The surface that the binder covered on its target, a PTS EIIA type-1 domain-containing protein from Actinomycetes, was built from strands, loops and short helical stretches. It mixed hydrophobic side chains with histidines and charged residues. The binder was a nanobody of 112 residues.

Target sequence: MTFTIYAPLSGTVEALSAVPDPVFSQEIIGPGFAIVPESEGAGATIDVADVGASTSDAGASADSLSIANAPISGTVHSLHPHAFAIKHRSGTGILVHLGIDTVNLKGEGFTVHASKGDAVKAGSPLITWDRSIARRAGLAVIVPVIALRPDVSMKLLVKPGTFVRAGVAIAECWEL

Starting nanobody: EVQLVESGGGLVQAGGSLRLSCVASGIDVEYYPIAWYRQPPGNERDWVATIYFGFTFYADSVKGRFTVSRDNAKNTLYLQMNSLEPEDTATYYCWDYGNKIWGQGTLVTVSS

Predicted complex (target, then binder):
Amino acid sequence: MTFTIYAPLSGTVEALSAVPDPVFSQEIIGPGFAIVPESEGAGATIDVADVGASTSDAGASADSLSIANAPISGTVHSLHPHAFAIKHRSGTGILVHLGIDTVNLKGEGFTVHASKGDAVKAGSPLITWDRSIARRAGLAVIVPVIALRPDVSMKLLVKPGTFVRAGVAIAECWEL
Amino acid sequence: EVQLVESGGGLVQAGGSLRLSCVASGIDVEYYPIAWYRQPPGNERDWVATIYFGFTFYADSVKGRFTVSRDNAKNTLYLQMNSLEPEDTATYYCWDYGNKIWGQGTLVTVSS
């Protein structure tokens, strides 16, 4: 069965090899890609409604909020402040992991909008993430998106380095 | 301090069953990819099974016979091994991919 993966948040698509964690970059669990969230690069437009951001960070004035949406329609199989997995009707899970080692923030900076077992559609909002907490802790804010199944293939529909808005079709996934 | 401690190994006859435990401390097993590996006598460690975010994966040699499960309240992983064969004889280890930590292992001997 082939299905489409939609961007869970706006940002720049990268290969998994760009992720600074061998669990993701070596595809130990399954294939995938990563997204560098909007507003993590120089010159990106930033909503300043996040008024707690420090202005001492090299002149950055940032809305550090991202809304991470379901990348596929399905059932919320796992949901935690820093990560969620949606189970497609084919049985394949898609994990969205917000930053690296962000489990260590113990939920700080994350607001959860859904529950395990919920039926969701692609684009349903699941987590609002204040990335400034992770940045101040020295953690990477790149977002791996992986299949939780080693016997599937994933093909990007865009080249690495491409900016996408949340909800855009960015990959296809199918069983081998 | 992350630690993994395996237990439940022993001597069992072919066709028998055994349940191994892997008790974790210093991490919440729910959030990390944790695997069972086994090392047959005189051989290298072979992957057996992995659990991550509630999804489980198995080596072909154990599919249908072995089941990984997790008890988050006890911070413990289990490996239920059924229909054991002499070829399943090995020291069984837990592995935490995220923190790169092995347990000390538990020996399983399957006699014919």

No binding measurements entered this account; every structure and every effect was predicted. Residues are numbered sequentially along each chain, not by an antibody scheme. Each variant was built on the baseline, the best design up to that point, and compared with it.

## Position 30

The first variant had methionine in place of Glu30, a CDR1 residue that lay against the target's His80 and hydrogen-bonded to it. The predicted verdict was an equivalent binder, and the baseline stood. Methionine only grazed His80, so the lost hydrogen bond had apparently been worth little.

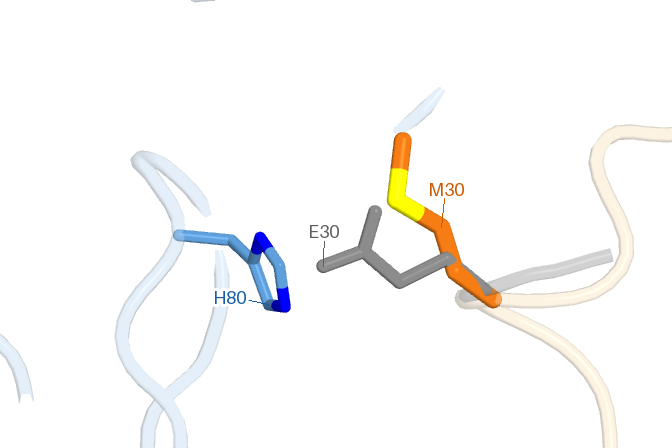
Methionine in place of Glu30 near His80, with the old side chain gray, the new one orange and the target's residues blue. Dashes in these pictures mark polar contacts in a single prediction; the text counts only contacts that most of the models share.

## Position 98

Lysine in place of Gly98 added a side chain in CDR3, where glycine had just brushed the target's Val23. The mutation improved predicted affinity, and this variant became the baseline.

Lys98 rested against the target's Asp21 and formed salt bridges with both Asp21 and Asp101. A long, positively charged side chain suits such a pair of carboxylates, which probably explained the gain. The binder's Tyr32 also acquired a hydrogen bond to Asp101 and contact with Val103 on the target. Meanwhile, Glu30 lost its hydrogen bond to the target's His80, and Phe53 stopped packing against the target's Ser78.

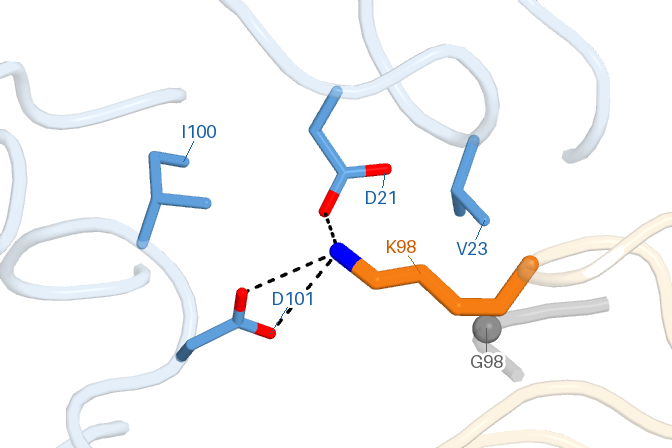
Lysine in place of Gly98, with the target's Asp21, Val23, Ile100 and Asp101.

## Position 53

Next came valine in place of Phe53, in CDR2. The phenylalanine lay against the target's His80, Ala83, Leu95 and His97, and its backbone hydrogen-bonded to Ser78. Introducing valine brought a decline in predicted binding, and it was not kept. The backbone bond survived, but the side chain packed only against the target's Leu148. Valine was probably too short to cover the original patch.

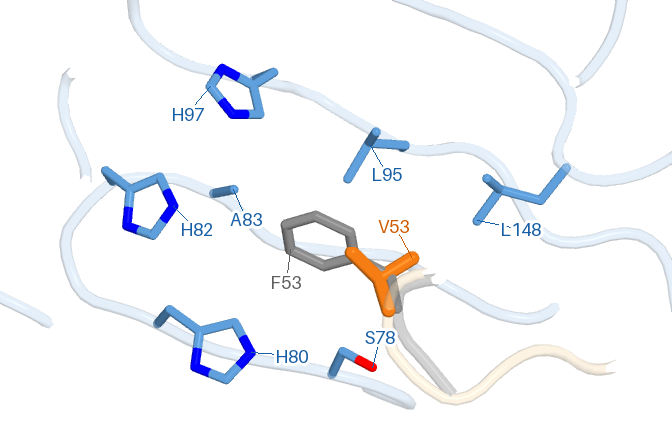
Valine in place of Phe53, with target residues including Ser78, His80, Leu95 and Leu148.

## Position 32

Lysine in place of Tyr32 replaced the CDR1 residue that hydrogen-bonded to the target's Asp101 and leaned on Val103. The model's verdict was an impaired binder, so tyrosine stayed. Lys32 hardly reached either partner. A nearby carboxylate did not guarantee a salt bridge, and the flexible chain seemed a poor substitute for a rigid ring with a well-placed hydroxyl.

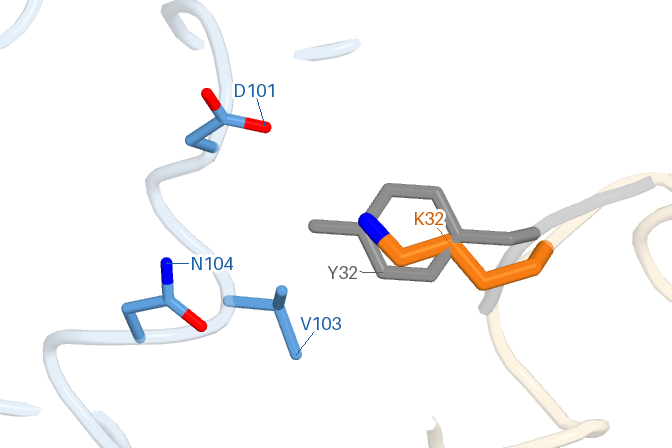
Lysine in place of Tyr32, with the target's Asp101, Val103 and Asn104.

## Position 57

Glycine in place of Phe57 removed a CDR2 ring that contacted the target's Ile29, Leu148, Arg149 and Pro150. This left predicted affinity about as it was, and the baseline was retained. Glycine made no lasting contact with the target, which suggested that the ring, for all it touched, had given little net benefit.

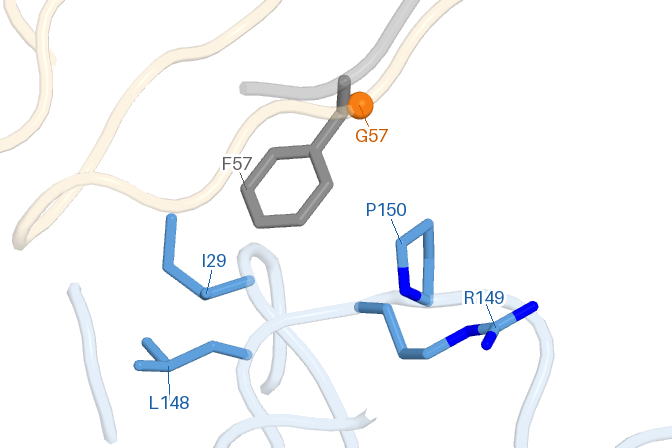
Glycine in place of Phe57, with the target's Ile29, Leu148, Arg149 and Pro150.

## Position 55

This variant carried glutamine in place of Phe55, whose ring in CDR2 spanned the target's His77, Lys87, Gly93 and Leu148. Computed binding declined, and the mutation was dropped. Gln55 hydrogen-bonded to His77 and still met Leu148, but lost the other partners, and the backbone bond from the binder's Phe53 to the target's Ser78 disappeared. A new polar contact apparently could not replace a broad face that also helped seat the loop.

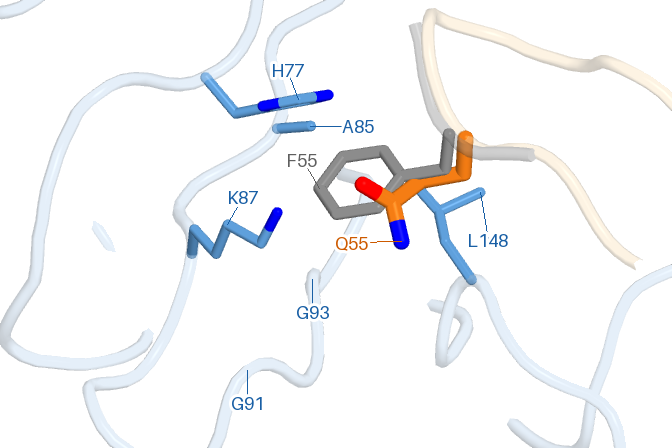
Glutamine in place of Phe55, with target residues including His77, Lys87, Gly93 and Leu148.

## Positions 30, 33 and 52

Three mutations came together: aspartate in place of Glu30, tyrosine in place of Pro33 and leucine in place of Tyr52. On the target, Glu30 had grazed His80, Pro33 in CDR1 had rested on Val23 and Ile29, and Tyr52 in CDR2 had covered Ile29, Leu95 and Leu148. The predicted verdict was a severely impaired binder, and all three were discarded.

Asp30 still grazed His80. Tyr33 lay instead against the target's Phe24 and His97, hydrogen-bonding to the latter, while Leu52 kept only Ile29. The binder's Tyr32 lost its bond to the target's Asp101. Disrupted hydrophobic packing was a plausible cause, though no single mutation could be blamed.

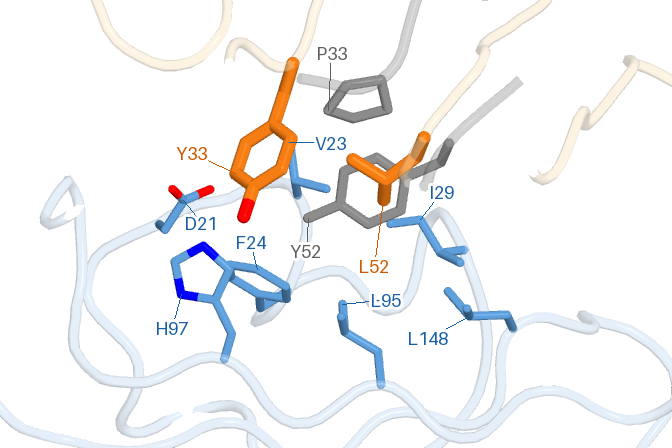
Leucine in place of Tyr52 and tyrosine in place of Pro33, with target residues including Val23, Phe24, Ile29, Leu95 and His97.

## Position 52

Arginine in place of Tyr52 altered only the residue covering the target's Ile29, Leu95 and Leu148. It greatly weakened predicted affinity and was rejected. The variant could not be placed reliably on the target, so its contacts were unknown. Burying a charge among these aliphatic side chains would probably have been costly.

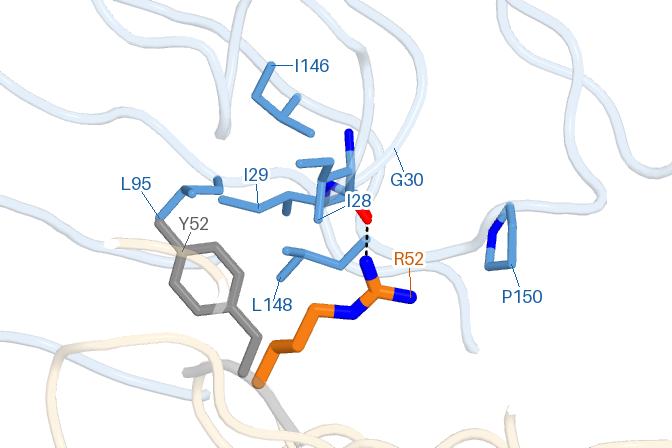
Arginine in place of Tyr52, with target residues including Ile29, Leu95 and Leu148.

## Position 53 again

Asparagine in place of Phe53 returned to the ring that lay against the target's His80, Ala83, Leu95 and His97. Its introduction brought a steep decline in modelled binding, and phenylalanine remained. Asn53 made a hydrogen bond to the target's Ser78 but none of the packing contacts, and the binder's Phe55 lost touch with the target's Lys87. Being polar as well as short, asparagine probably suited this patch even less than valine.

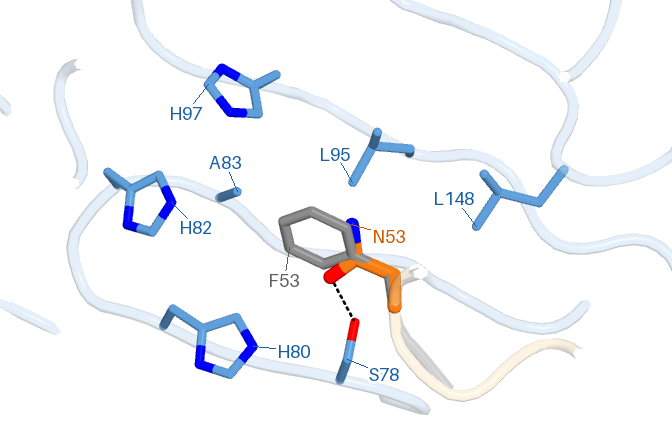
Asparagine in place of Phe53, with target residues including Ser78, His80, Ala83 and Leu95.

## Position 54

Proline in place of Gly54 changed a CDR2 residue whose backbone hydrogen-bonded to the target's His77. The computed verdict was a badly impaired binder, and the baseline held. No trustworthy binding arrangement emerged. Proline lacks an amide hydrogen and restricts the backbone, so it may have disturbed the bond, the shape of the loop, or both.

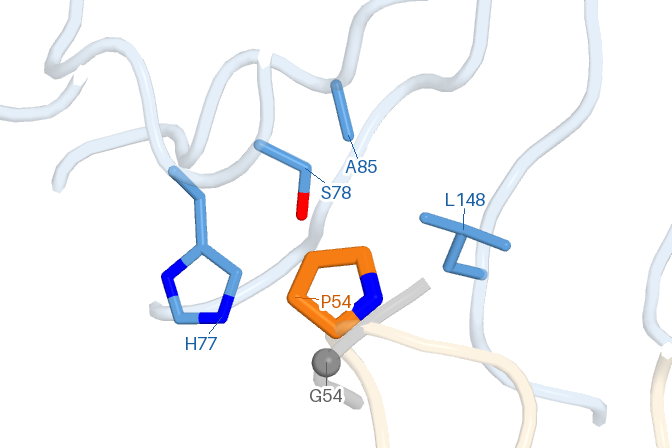
Proline in place of Gly54, laid onto the baseline's pose, with the target's His77, Ser78, Ala85 and Leu148.

## Position 57 again

Threonine in place of Phe57 put a small polar side chain where the ring met the target's Ile29, Leu148, Arg149 and Pro150. Predicted affinity improved, making this variant the new baseline.

Thr57 contacted only Arg149 and Pro150. The binder's Phe53 regained its packing on the target's Ser78, while Lys98 kept its salt bridges but no longer packed on the target's Asp21. Threonine may have preserved useful contact that glycine could not, without the ring's bulk, although the contacts alone did not explain the gain.

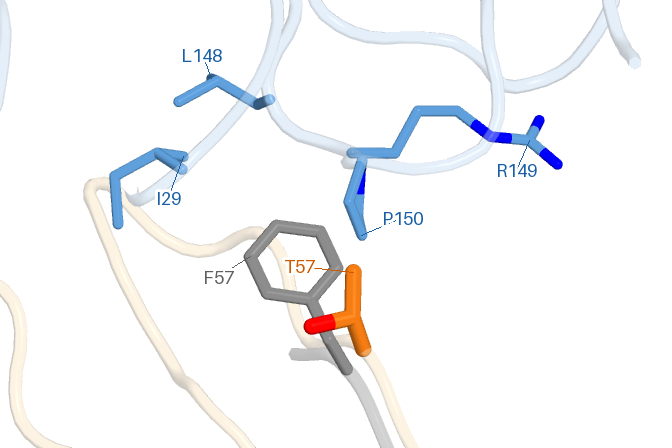
Threonine in place of Phe57, with the target's Ile29, Leu148, Arg149 and Pro150.

## Positions 32, 54 and 97

This variant combined glutamine in place of Tyr32, aspartate in place of Gly54 and arginine in place of Tyr97. Their predecessors' partners on the target were Asp101 and Val103 for Tyr32, His77 for Gly54, and Ile28 for Tyr97 in CDR3. Together they brought a sharp decline in predicted binding, and none was carried forward.

Gln32 had no stable contact. Asp54 lost the backbone bond and merely skimmed the target's His77, Ser78 and Lys116, while Arg97 still rested on Ile28. The binder's Glu30 also stopped packing on the target's His80. The losses at positions 32 and 54 echoed earlier variants, but their shares could not be separated.

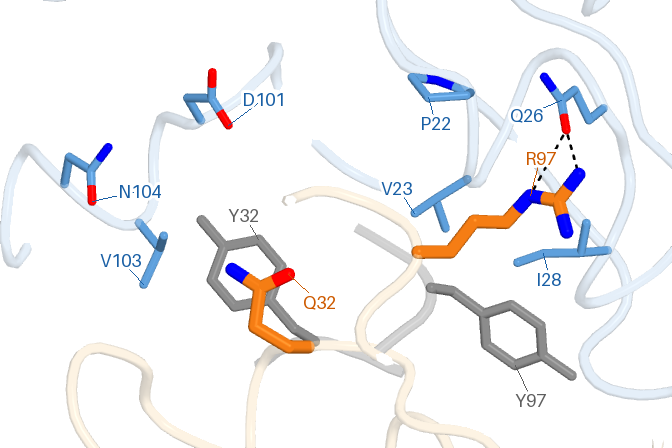
Arginine in place of Tyr97 and glutamine in place of Tyr32, with target residues including Ile28, Asp101 and Val103.

## Methionine at position 53

Methionine in place of Phe53 replaced a ring that now touched the target's Ser78, His80, Ala83, Leu95 and His97. The predicted verdict was an equivalent binder, so the baseline was unchanged. Met53 kept the backbone bond to Ser78 and most of the packing, trading His97 for the target's Phe84. Read alongside valine and asparagine, this suggested that the patch needed hydrophobic reach more than aromaticity.

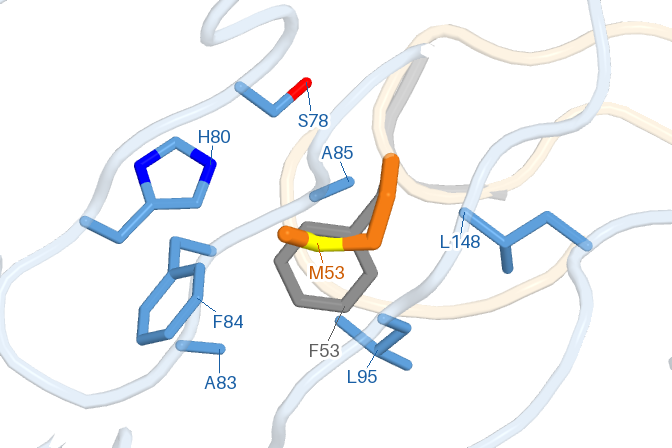
Methionine in place of Phe53, with target residues including Ser78, His80, Ala83, Phe84 and Leu95.

## Positions 34, 53 and 99

Methionine in place of Phe53 was then joined by leucine in place of Ile34 (CDR1) and histidine in place of Asn99 (CDR3). Phe53 covered the same patch as before, whereas neither of the others made steady contact with the target. The combination improved predicted affinity, and all three entered the baseline.

Met53 repeated its earlier contacts and added the target's Ala85. Leu34 and His99 made no persistent contact. Because methionine alone had been neutral, the gain presumably involved one or both of them, perhaps through loop shape, but the contacts did not show how.

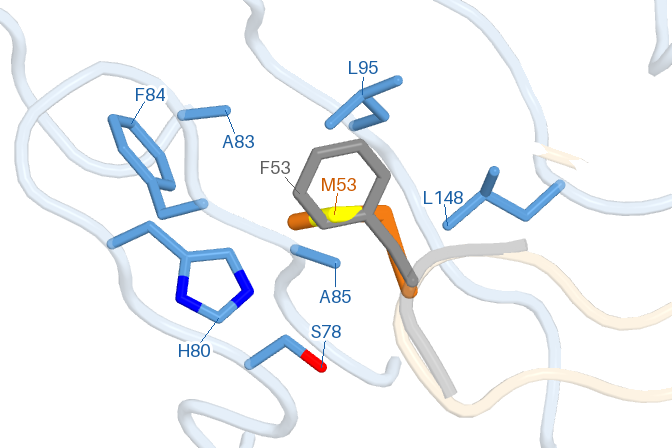
Methionine in place of Phe53 within the triple variant, with target residues including Ser78, His80, Phe84, Ala85 and Leu95.

## Position 30 again

Aspartate in place of Glu30 shortened the side chain that rested on the target's His80. Introducing it brought no real shift in predicted binding, and glutamate was retained. Asp30 made only glancing contact with His80, again suggesting that this position contributed little.

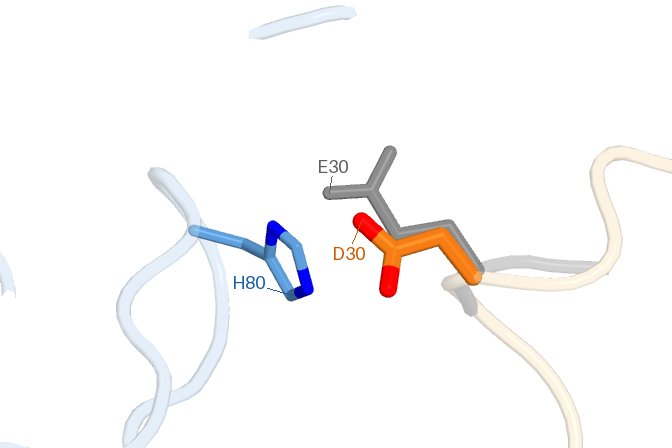
Aspartate in place of Glu30, with the target's His80.

## What the predictions favored

The best design carried Leu34, Met53, Thr57, Lys98 and His99. It was predicted to bind far better than the starting nanobody, and its interface was modelled with confidence.

Final sequence: EVQLVESGGGLVQAGGSLRLSCVASGIDVEYYPLAWYRQPPGNERDWVATIYMGFTTYADSVKGRFTVSRDNAKNTLYLQMNSLEPEDTATYYCWDYKHKIWGQGTLVTVSS

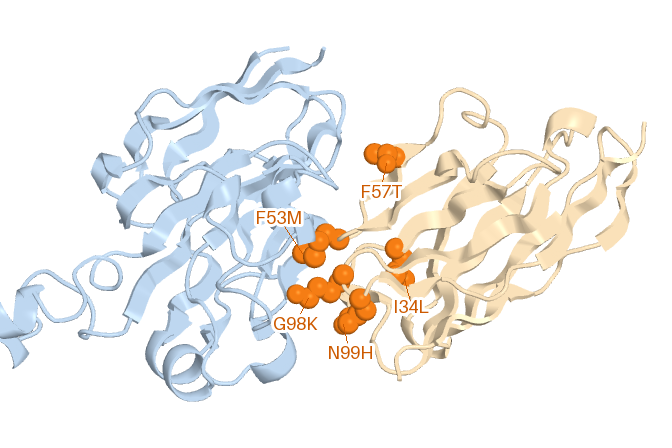
The final complex, with the target pale blue, the binder pale orange and the side chains that differ from the start as orange spheres.

The predictions favored an interface centered on the binder's CDR2. It had an aromatic Tyr52 over the target's Ile29, Leu95 and Leu148, and phenylalanine or methionine at position 53 across the target's His80, Ala83 and Leu95. Gly54 supplied a backbone bond to the target's His77, with the broad ring of Phe55 alongside. Beyond this core, they favored Lys98 between the target's Asp21 and Asp101, Tyr32 against its Val103, and a modest threonine at position 57 beside its Arg149 and Pro150.

Binder position 30 tolerated change, while Pro33, Leu34, Tyr97 and His99 were never tested in isolation. The choices to avoid, by these predictions, were arginine at 52, short side chains at 53, proline at 54, and flexible polar residues in place of the rings at 32 and 55.